# A minibinder against a bacterial glutaredoxin-like protein

A phenylalanine stands out among the valines and leucines of this binding site, which spans strands, loops and a helix of a bacterial glutaredoxin-like protein.

Target sequence: MKERNIVLFALSTCPACKKTRDLLDKNKIEYVLVELDLVDRDSRDKLLGEVRRFNPRETFPTLVVNKGEKVIVGYDYEASMSVFGATTDTGK

Starting binder, 75 residues: SSIYITLVSLDKDGELRQIAKVNSLKELKELKKKLKKMIKEGKKDVEFFFVYNEGLFSKEERKVIKEILKLIKEN

The predicted pose of the binder on its target:
């Protein structure tokens, strides 16, 4: 059985990041939250390197599924929901 | 919302994982012990990152946070 790895690169004050976190939390999705503005400077440099691997523009949010099998940049409800396979209801 | 501290690991294959999320002094001291044990057991191929909002902690909490950061930095 294959375990899913979902990483959300974010900034704590970013509205689109909050929307993405809220969507993940509402759907009870387990993910690793990495808020680049809440790490020390040396850690931030290294973690920005990880962001660049998946999103060269280094914009937030960047949602990474299974080490890059899918990468969602910006808040994107439909793309995010398609990763989770969670809903057939678009009326919400 | 609740103030919390997250310890995140990055392995050599590039996978990020949440190791712990703590929101009390007791849990923070327990995390320090866990981290020391992980380092002692030779977890050298894993980098650790501490995600926290520094301005929201007591003097006692900041002291433990500083000790954890030192452990991470030295390994």

All structures and binding effects described here are computed, and only experiments could confirm them. Each round alters the baseline, meaning the best design so far, and is judged against it.

## The binder's strands and neighbouring loops

Round 1 makes Leu16Trp on the binder's second strand, where leucine rests on target Val7 and Phe9 and makes a backbone hydrogen bond to Asn5. Predicted affinity rises, and this becomes the baseline. Tryptophan keeps those contacts and also reaches target Val32, Val34 and Leu47, so its broad ring probably buries more of the hydrophobic patch.

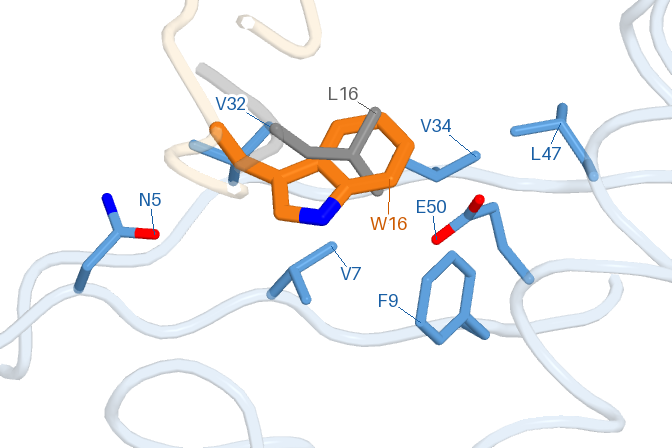
Leu16Trp, old side chain gray and new orange, with target residues including Val7, Phe9, Val32, Val34 and Leu47 in blue. In every panel, a dashed line is a polar contact in that particular model; the description keeps to bonds found in a majority of the models.

Round 2 tries Tyr52Phe, in a binder loop whose backbone hydrogen-bonds to that of target Leu38. Predicted affinity is about the same, so tyrosine stays. The bond, which needs no side-chain hydroxyl, survives, although binder Asn53 loses touch with Leu38.

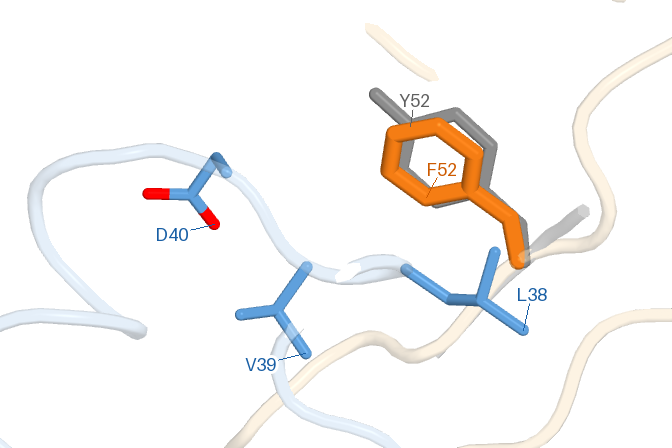
Tyr52Phe beside target Leu38, Val39 and Asp40.

Round 3 combines Asp13Glu + Gly14Leu at the entrance to the second strand. Asp13 makes a backbone hydrogen bond to target Lys67, while Gly14 grazes Asn5 and Lys67. The pair is computed to be strongly unfavorable, and no reliable bound structure emerges. The turn may need glycine's flexibility or aspartate's short side chain, but the effects cannot be separated.

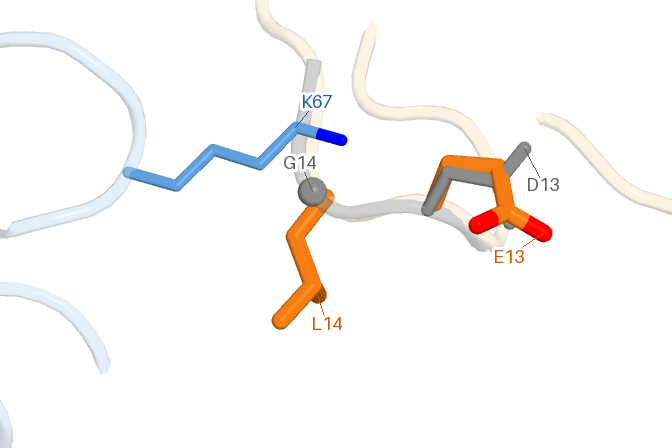
Asp13Glu + Gly14Leu near target Lys67.

Round 4 puts Phe49Pro in the third strand, where the ring lies against Ser43, Lys46 and Leu47 of the target helix. Predicted affinity falls steeply, and the binder cannot be placed with confidence. Proline removes both the aromatic surface and a backbone amide hydrogen, probably disrupting the strand itself.

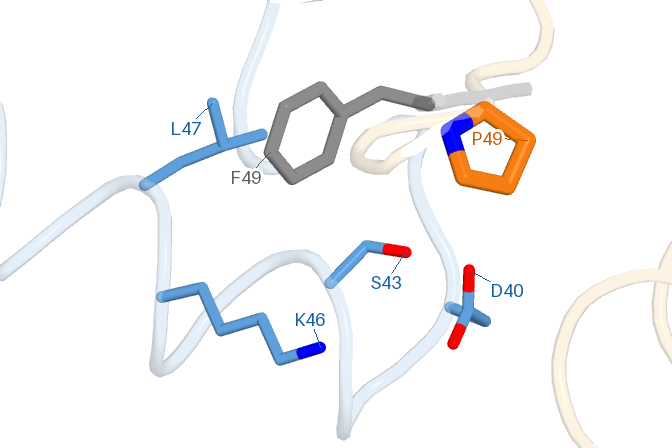
Phe49Pro facing target Ser43, Lys46 and Leu47.

Round 5 is Leu10Phe + Trp16Tyr. Leu10, on the first strand, touches target Glu50, and Trp16 covers the patch around Phe9. The variant underperforms badly in silico, leaving no trustworthy model of the complex. A smaller ring bearing a hydroxyl may suit the patch poorly, though either change could be responsible.

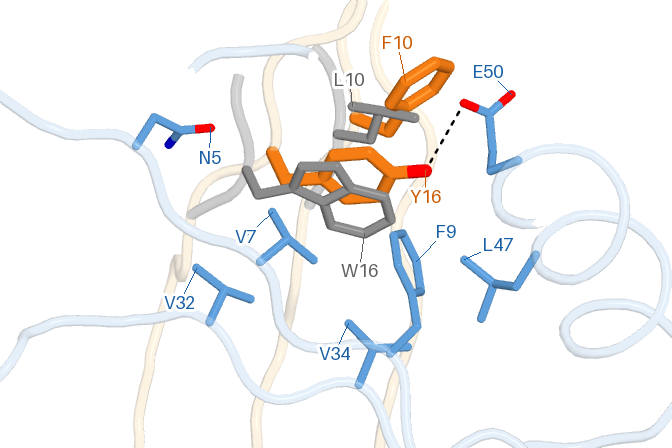
Leu10Phe + Trp16Tyr with target Val7, Phe9, Leu47 and Glu50.

Round 6, Arg17Leu, replaces a second-strand residue that only brushes target Asn5 and Val32. The change is predicted to be harmful. Leucine still skims Val32, so direct contacts explain little; an exposed position may simply prefer a charged side chain.

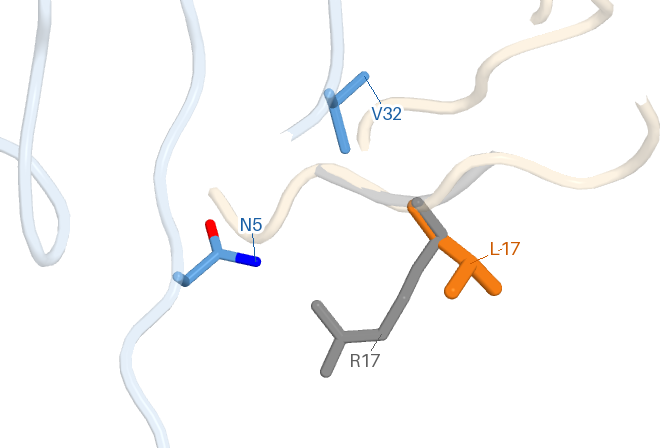
Arg17Leu near target Asn5 and Val32.

Round 7 makes Glu15Gln on the same strand, where glutamate touches target Asn5 and forms a salt bridge with Lys67. Predicted affinity holds level, and the baseline stands. Glutamine keeps only the Asn5 contact, while binder Gly14 gains a backbone hydrogen bond to Asn5. Perhaps the salt bridge is worth little, or the new bond offsets its loss.

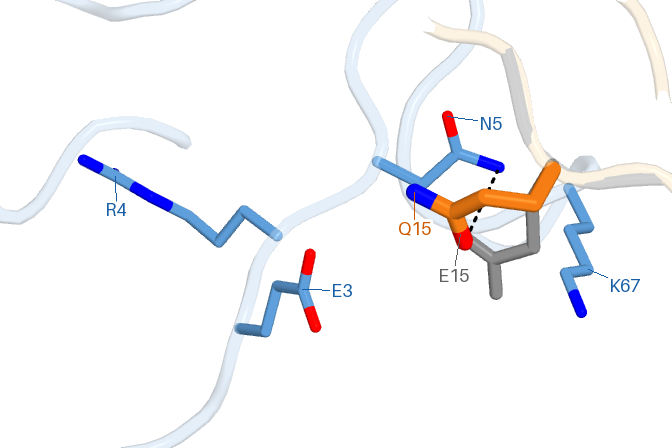
Glu15Gln with target Glu3, Arg4, Asn5 and Lys67.

## Around the target's Leu38 loop and helix

Round 8 tries Phe50Leu, at a third-strand position in only glancing contact with target Leu38 and Val39. Predicted affinity is much higher, and Leu50 joins Trp16 in the baseline. Leucine touches the target just as lightly, so the contacts do not explain the gain. It may fit the binder's own core better, steadying the strand.

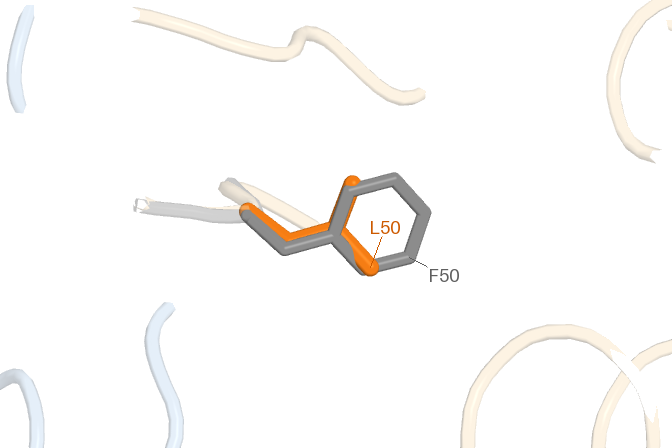
Phe50Leu, with no target residue close enough to draw.

Round 9 pairs Trp16Phe + Val51Asn, replacing the ring on the target's Phe9 patch and a valine lying against its Leu38 and Val39. Predicted affinity is lower. Phe16 loses target Val34 but adds Glu50, Asn51 makes only faint contacts, and binder Glu15 parts from target Lys67. Both changes plausibly reduce hydrophobic burial, in unknown shares.

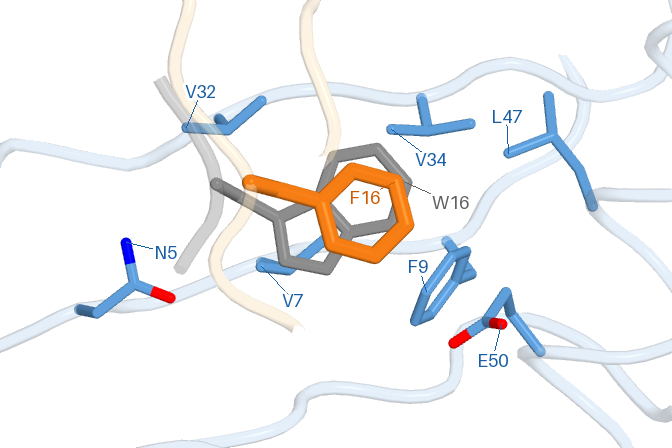
Trp16Phe over target Val7, Phe9, Val32, Val34 and Leu47.

Round 10 repeats Tyr52Phe on the Leu50 baseline, where tyrosine leans on target Val39 besides making its backbone bond to Leu38. The change is predicted to be harmless but is not retained. Both contacts persist, again suggesting a dispensable hydroxyl.

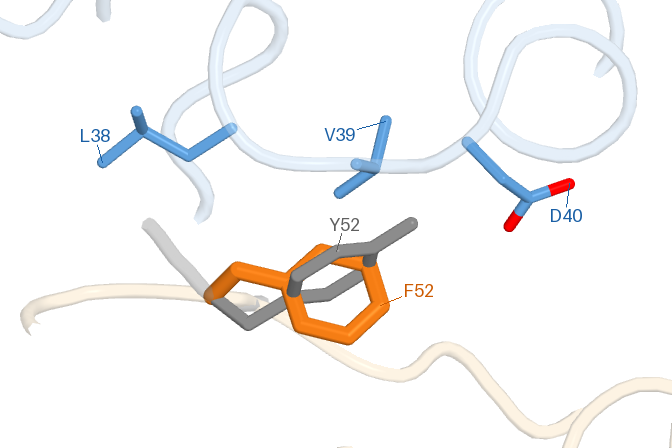
Tyr52Phe alongside target Leu38, Val39 and Asp40.

Round 11 makes Leu10Tyr, opposite target Glu50, which the leucine touches. The result is computed to be about neutral, so leucine remains. Tyrosine keeps the packing and adds hydrogen bonds to target Glu50 and Arg53, which may do no more than replace bonds to water.

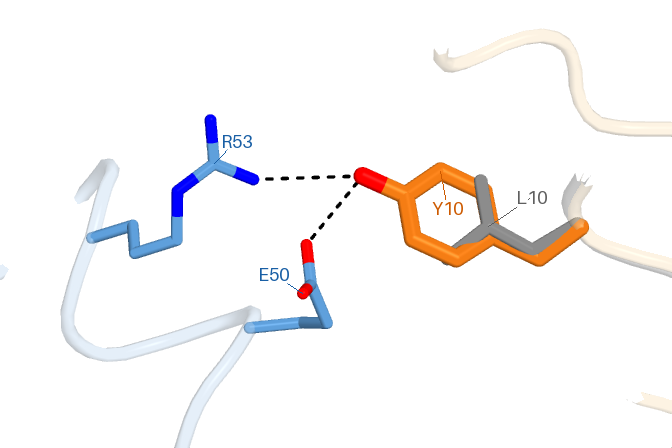
Leu10Tyr with target Glu50 and Arg53.

Round 12 introduces Asp13Lys + Leu50Lys, where Asp13 has its backbone bond to target Lys67 and Leu50 grazes Leu38 and Val39. Predicted affinity falls sharply. Those contacts remain, Lys50 brushes target Asp40 and binder Trp16 gains Glu50, but binder Tyr52 loses its bond to Leu38 and binder Leu69 comes away from Asp40. A charge at position 50 might unsettle the binder's core, although Lys13 could also contribute.

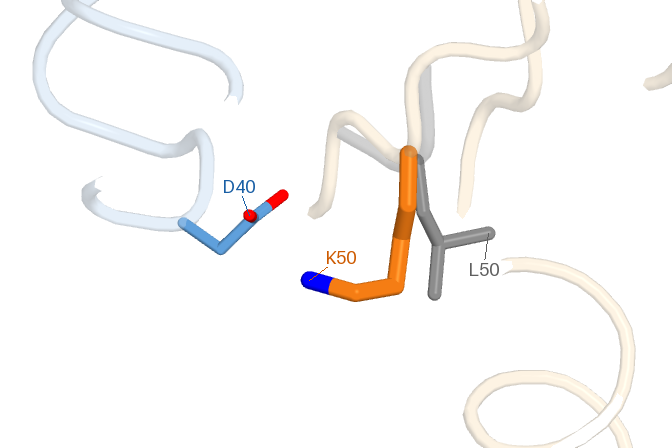
Leu50Lys near target Asp40.

## The target's strand surface around Val32

Round 13 tries Gln18Ile on the second strand, where glutamine scarcely reaches target Val32. Predicted affinity hardly moves, and the baseline is kept. Isoleucine settles against Val32 and binder Glu15 gains a hydrogen bond to target Asn5, but these additions seem too peripheral to matter.

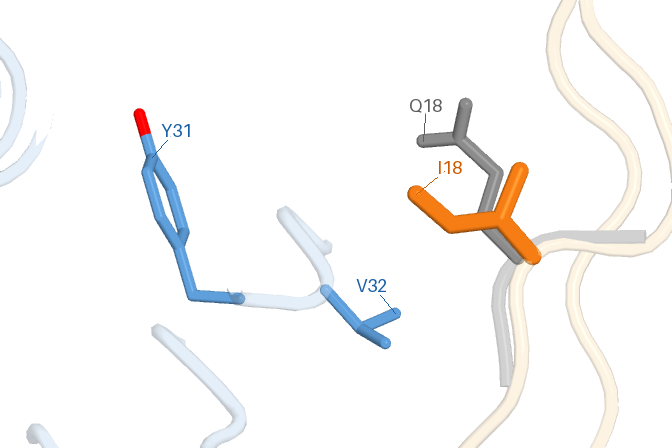
Gln18Ile beside target Tyr31 and Val32.

Round 14 is Arg17Lys, replacing an arginine in light contact with target Val32. The swap is computed to be neutral and is not carried forward. Lysine touches Val32 just as faintly, and binder Glu15 again bonds to target Asn5. Set beside Arg17Leu, this suggests that charge or polarity is what counts here.

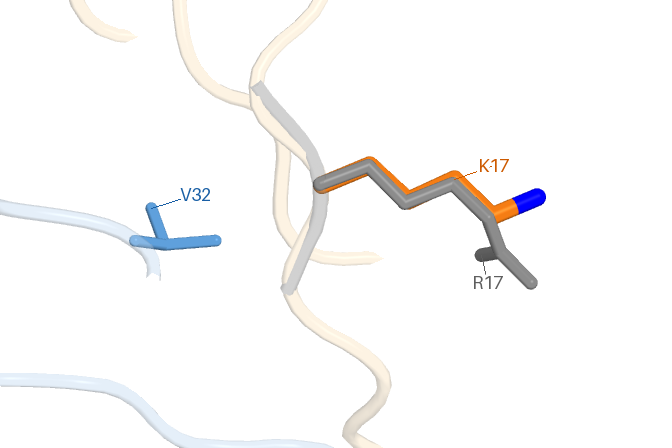
Arg17Lys next to target Val32.

Round 15 makes Trp16Ile, exchanging the ring that spans target Val7, Phe9, Val32, Val34 and Leu47. The variant underperforms in silico. Isoleucine covers only Val7 and Phe9, and is probably too small for the patch. Binder Gln18 picks up Val32, but binder Asp13 and Leu69 lose target Lys67 and Asp40, respectively.

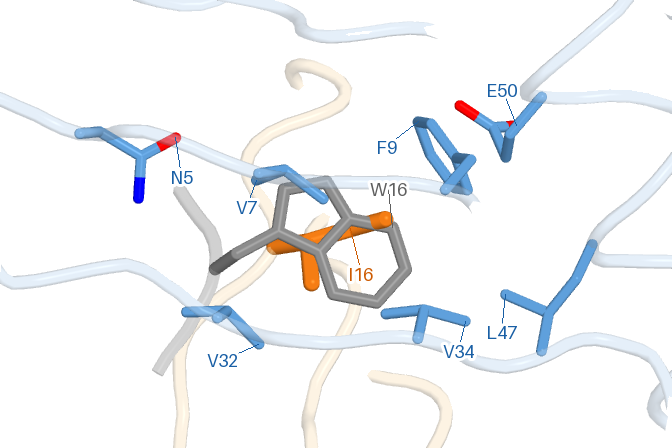
Trp16Ile with target Val7, Phe9, Val32, Val34 and Leu47.

Round 16 combines Trp16Leu + Arg17Lys, changing that same ring and its neighbour at the fringe of target Val32. The combination is computed to be unfavorable. Leucine's side chain reaches only target Val7 and Phe9, and binder Leu69 loses Asp40. Since Arg17Lys alone is neutral, the missing tryptophan is the likely cause.

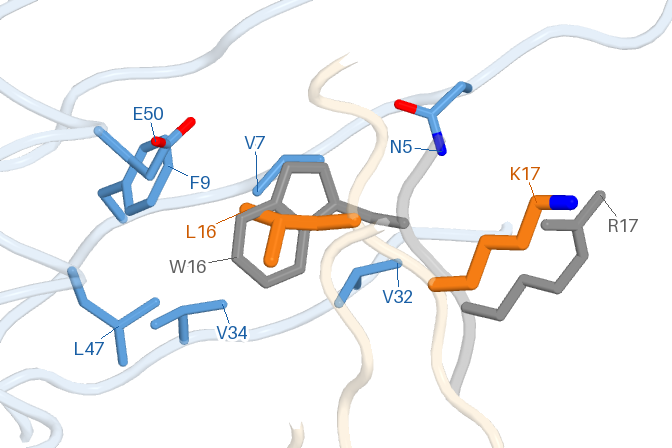
Trp16Leu + Arg17Lys opposite target Val7, Phe9, Val32, Val34 and Leu47.

Round 17 places Val8Leu on the first strand, where valine sits against target Val32. Predicted affinity falls, even though leucine touches Val34 as well. The contacts offer no clear reason; the longer side chain may crowd binder Trp16, or favor a strand less than valine does.

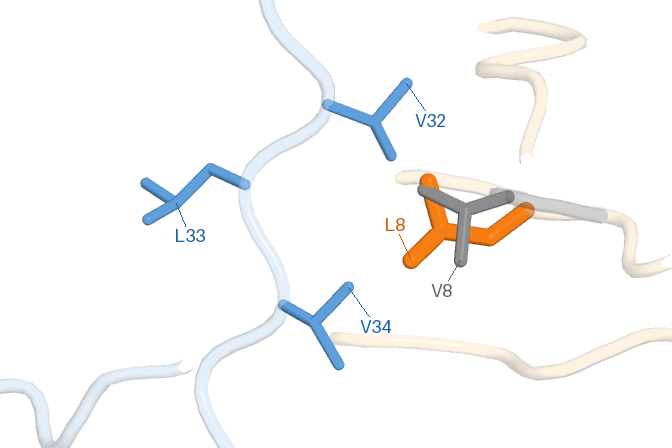
Val8Leu facing target Val32, Leu33 and Val34.

## Behind the interface and along the target helix

Round 18 makes Ile3Lys + Ile68Met, in an N-terminal loop and the binder's second helix, where neither isoleucine contacts the target consistently. The pair outperforms the baseline in silico, and both changes are kept. Neither new residue makes a lasting contact, so the effect is presumably indirect, through fold or charge, and cannot be assigned to one of them.

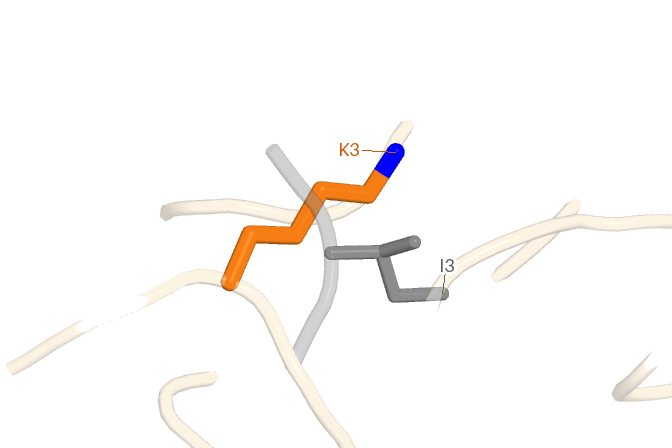
Ile3Lys, with no target residue near enough to show.

Round 19 tries Phe49Leu, replacing the ring that rests on target Ser43, Lys46 and Leu47. Predicted affinity is lower, so phenylalanine stays. Leucine keeps Leu47 but trades Ser43 and Lys46 for Val34 and Val39, suggesting that it lacks the reach and flat face to cover the helix.

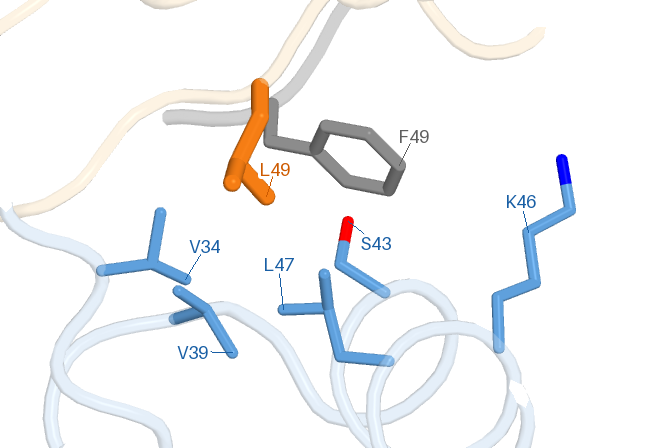
Phe49Leu among target Val34, Val39, Ser43, Lys46 and Leu47.

## The interface as a whole

The best design carries Ile3Lys + Leu16Trp + Phe50Leu + Ile68Met. Its predicted affinity is far higher than the starting binder's, and its interface is modelled with confidence.

Final sequence: SSKYITLVSLDKDGEWRQIAKVNSLKELKELKKKLKKMIKEGKKDVEFFLVYNEGLFSKEERKVIKEMLKLIKEN

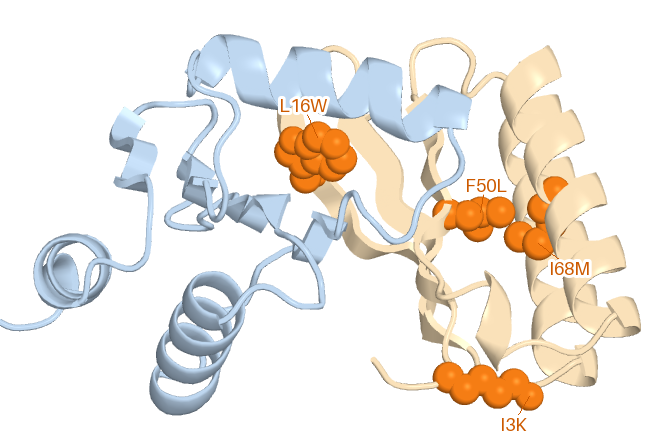
The final complex, target pale blue and binder pale orange, with side chains that differ from the start as orange spheres.

The predictions favor a binder anchored by aromatic side chains: tryptophan at 16 across the target's Phe9 patch, and phenylalanine at 49 against its helix. Compact valines at binder positions 8 and 51 meet target Val32 and Val39, while backbone hydrogen bonds from 13, 16 and 52 reach target Lys67, Asn5 and Leu38. Positions with little direct contact matter too, with leucine preferred at 50 and arginine or lysine at 17.

Extra contacts from binder positions 10 and 18 bring no predicted gain. The models argue against aliphatic replacements at 16, proline or leucine at 49, and leucine at 8 or 17. On the weaker evidence of paired changes, they also discourage altering the Asp13–Gly14 turn or putting polar side chains at 50 and 51.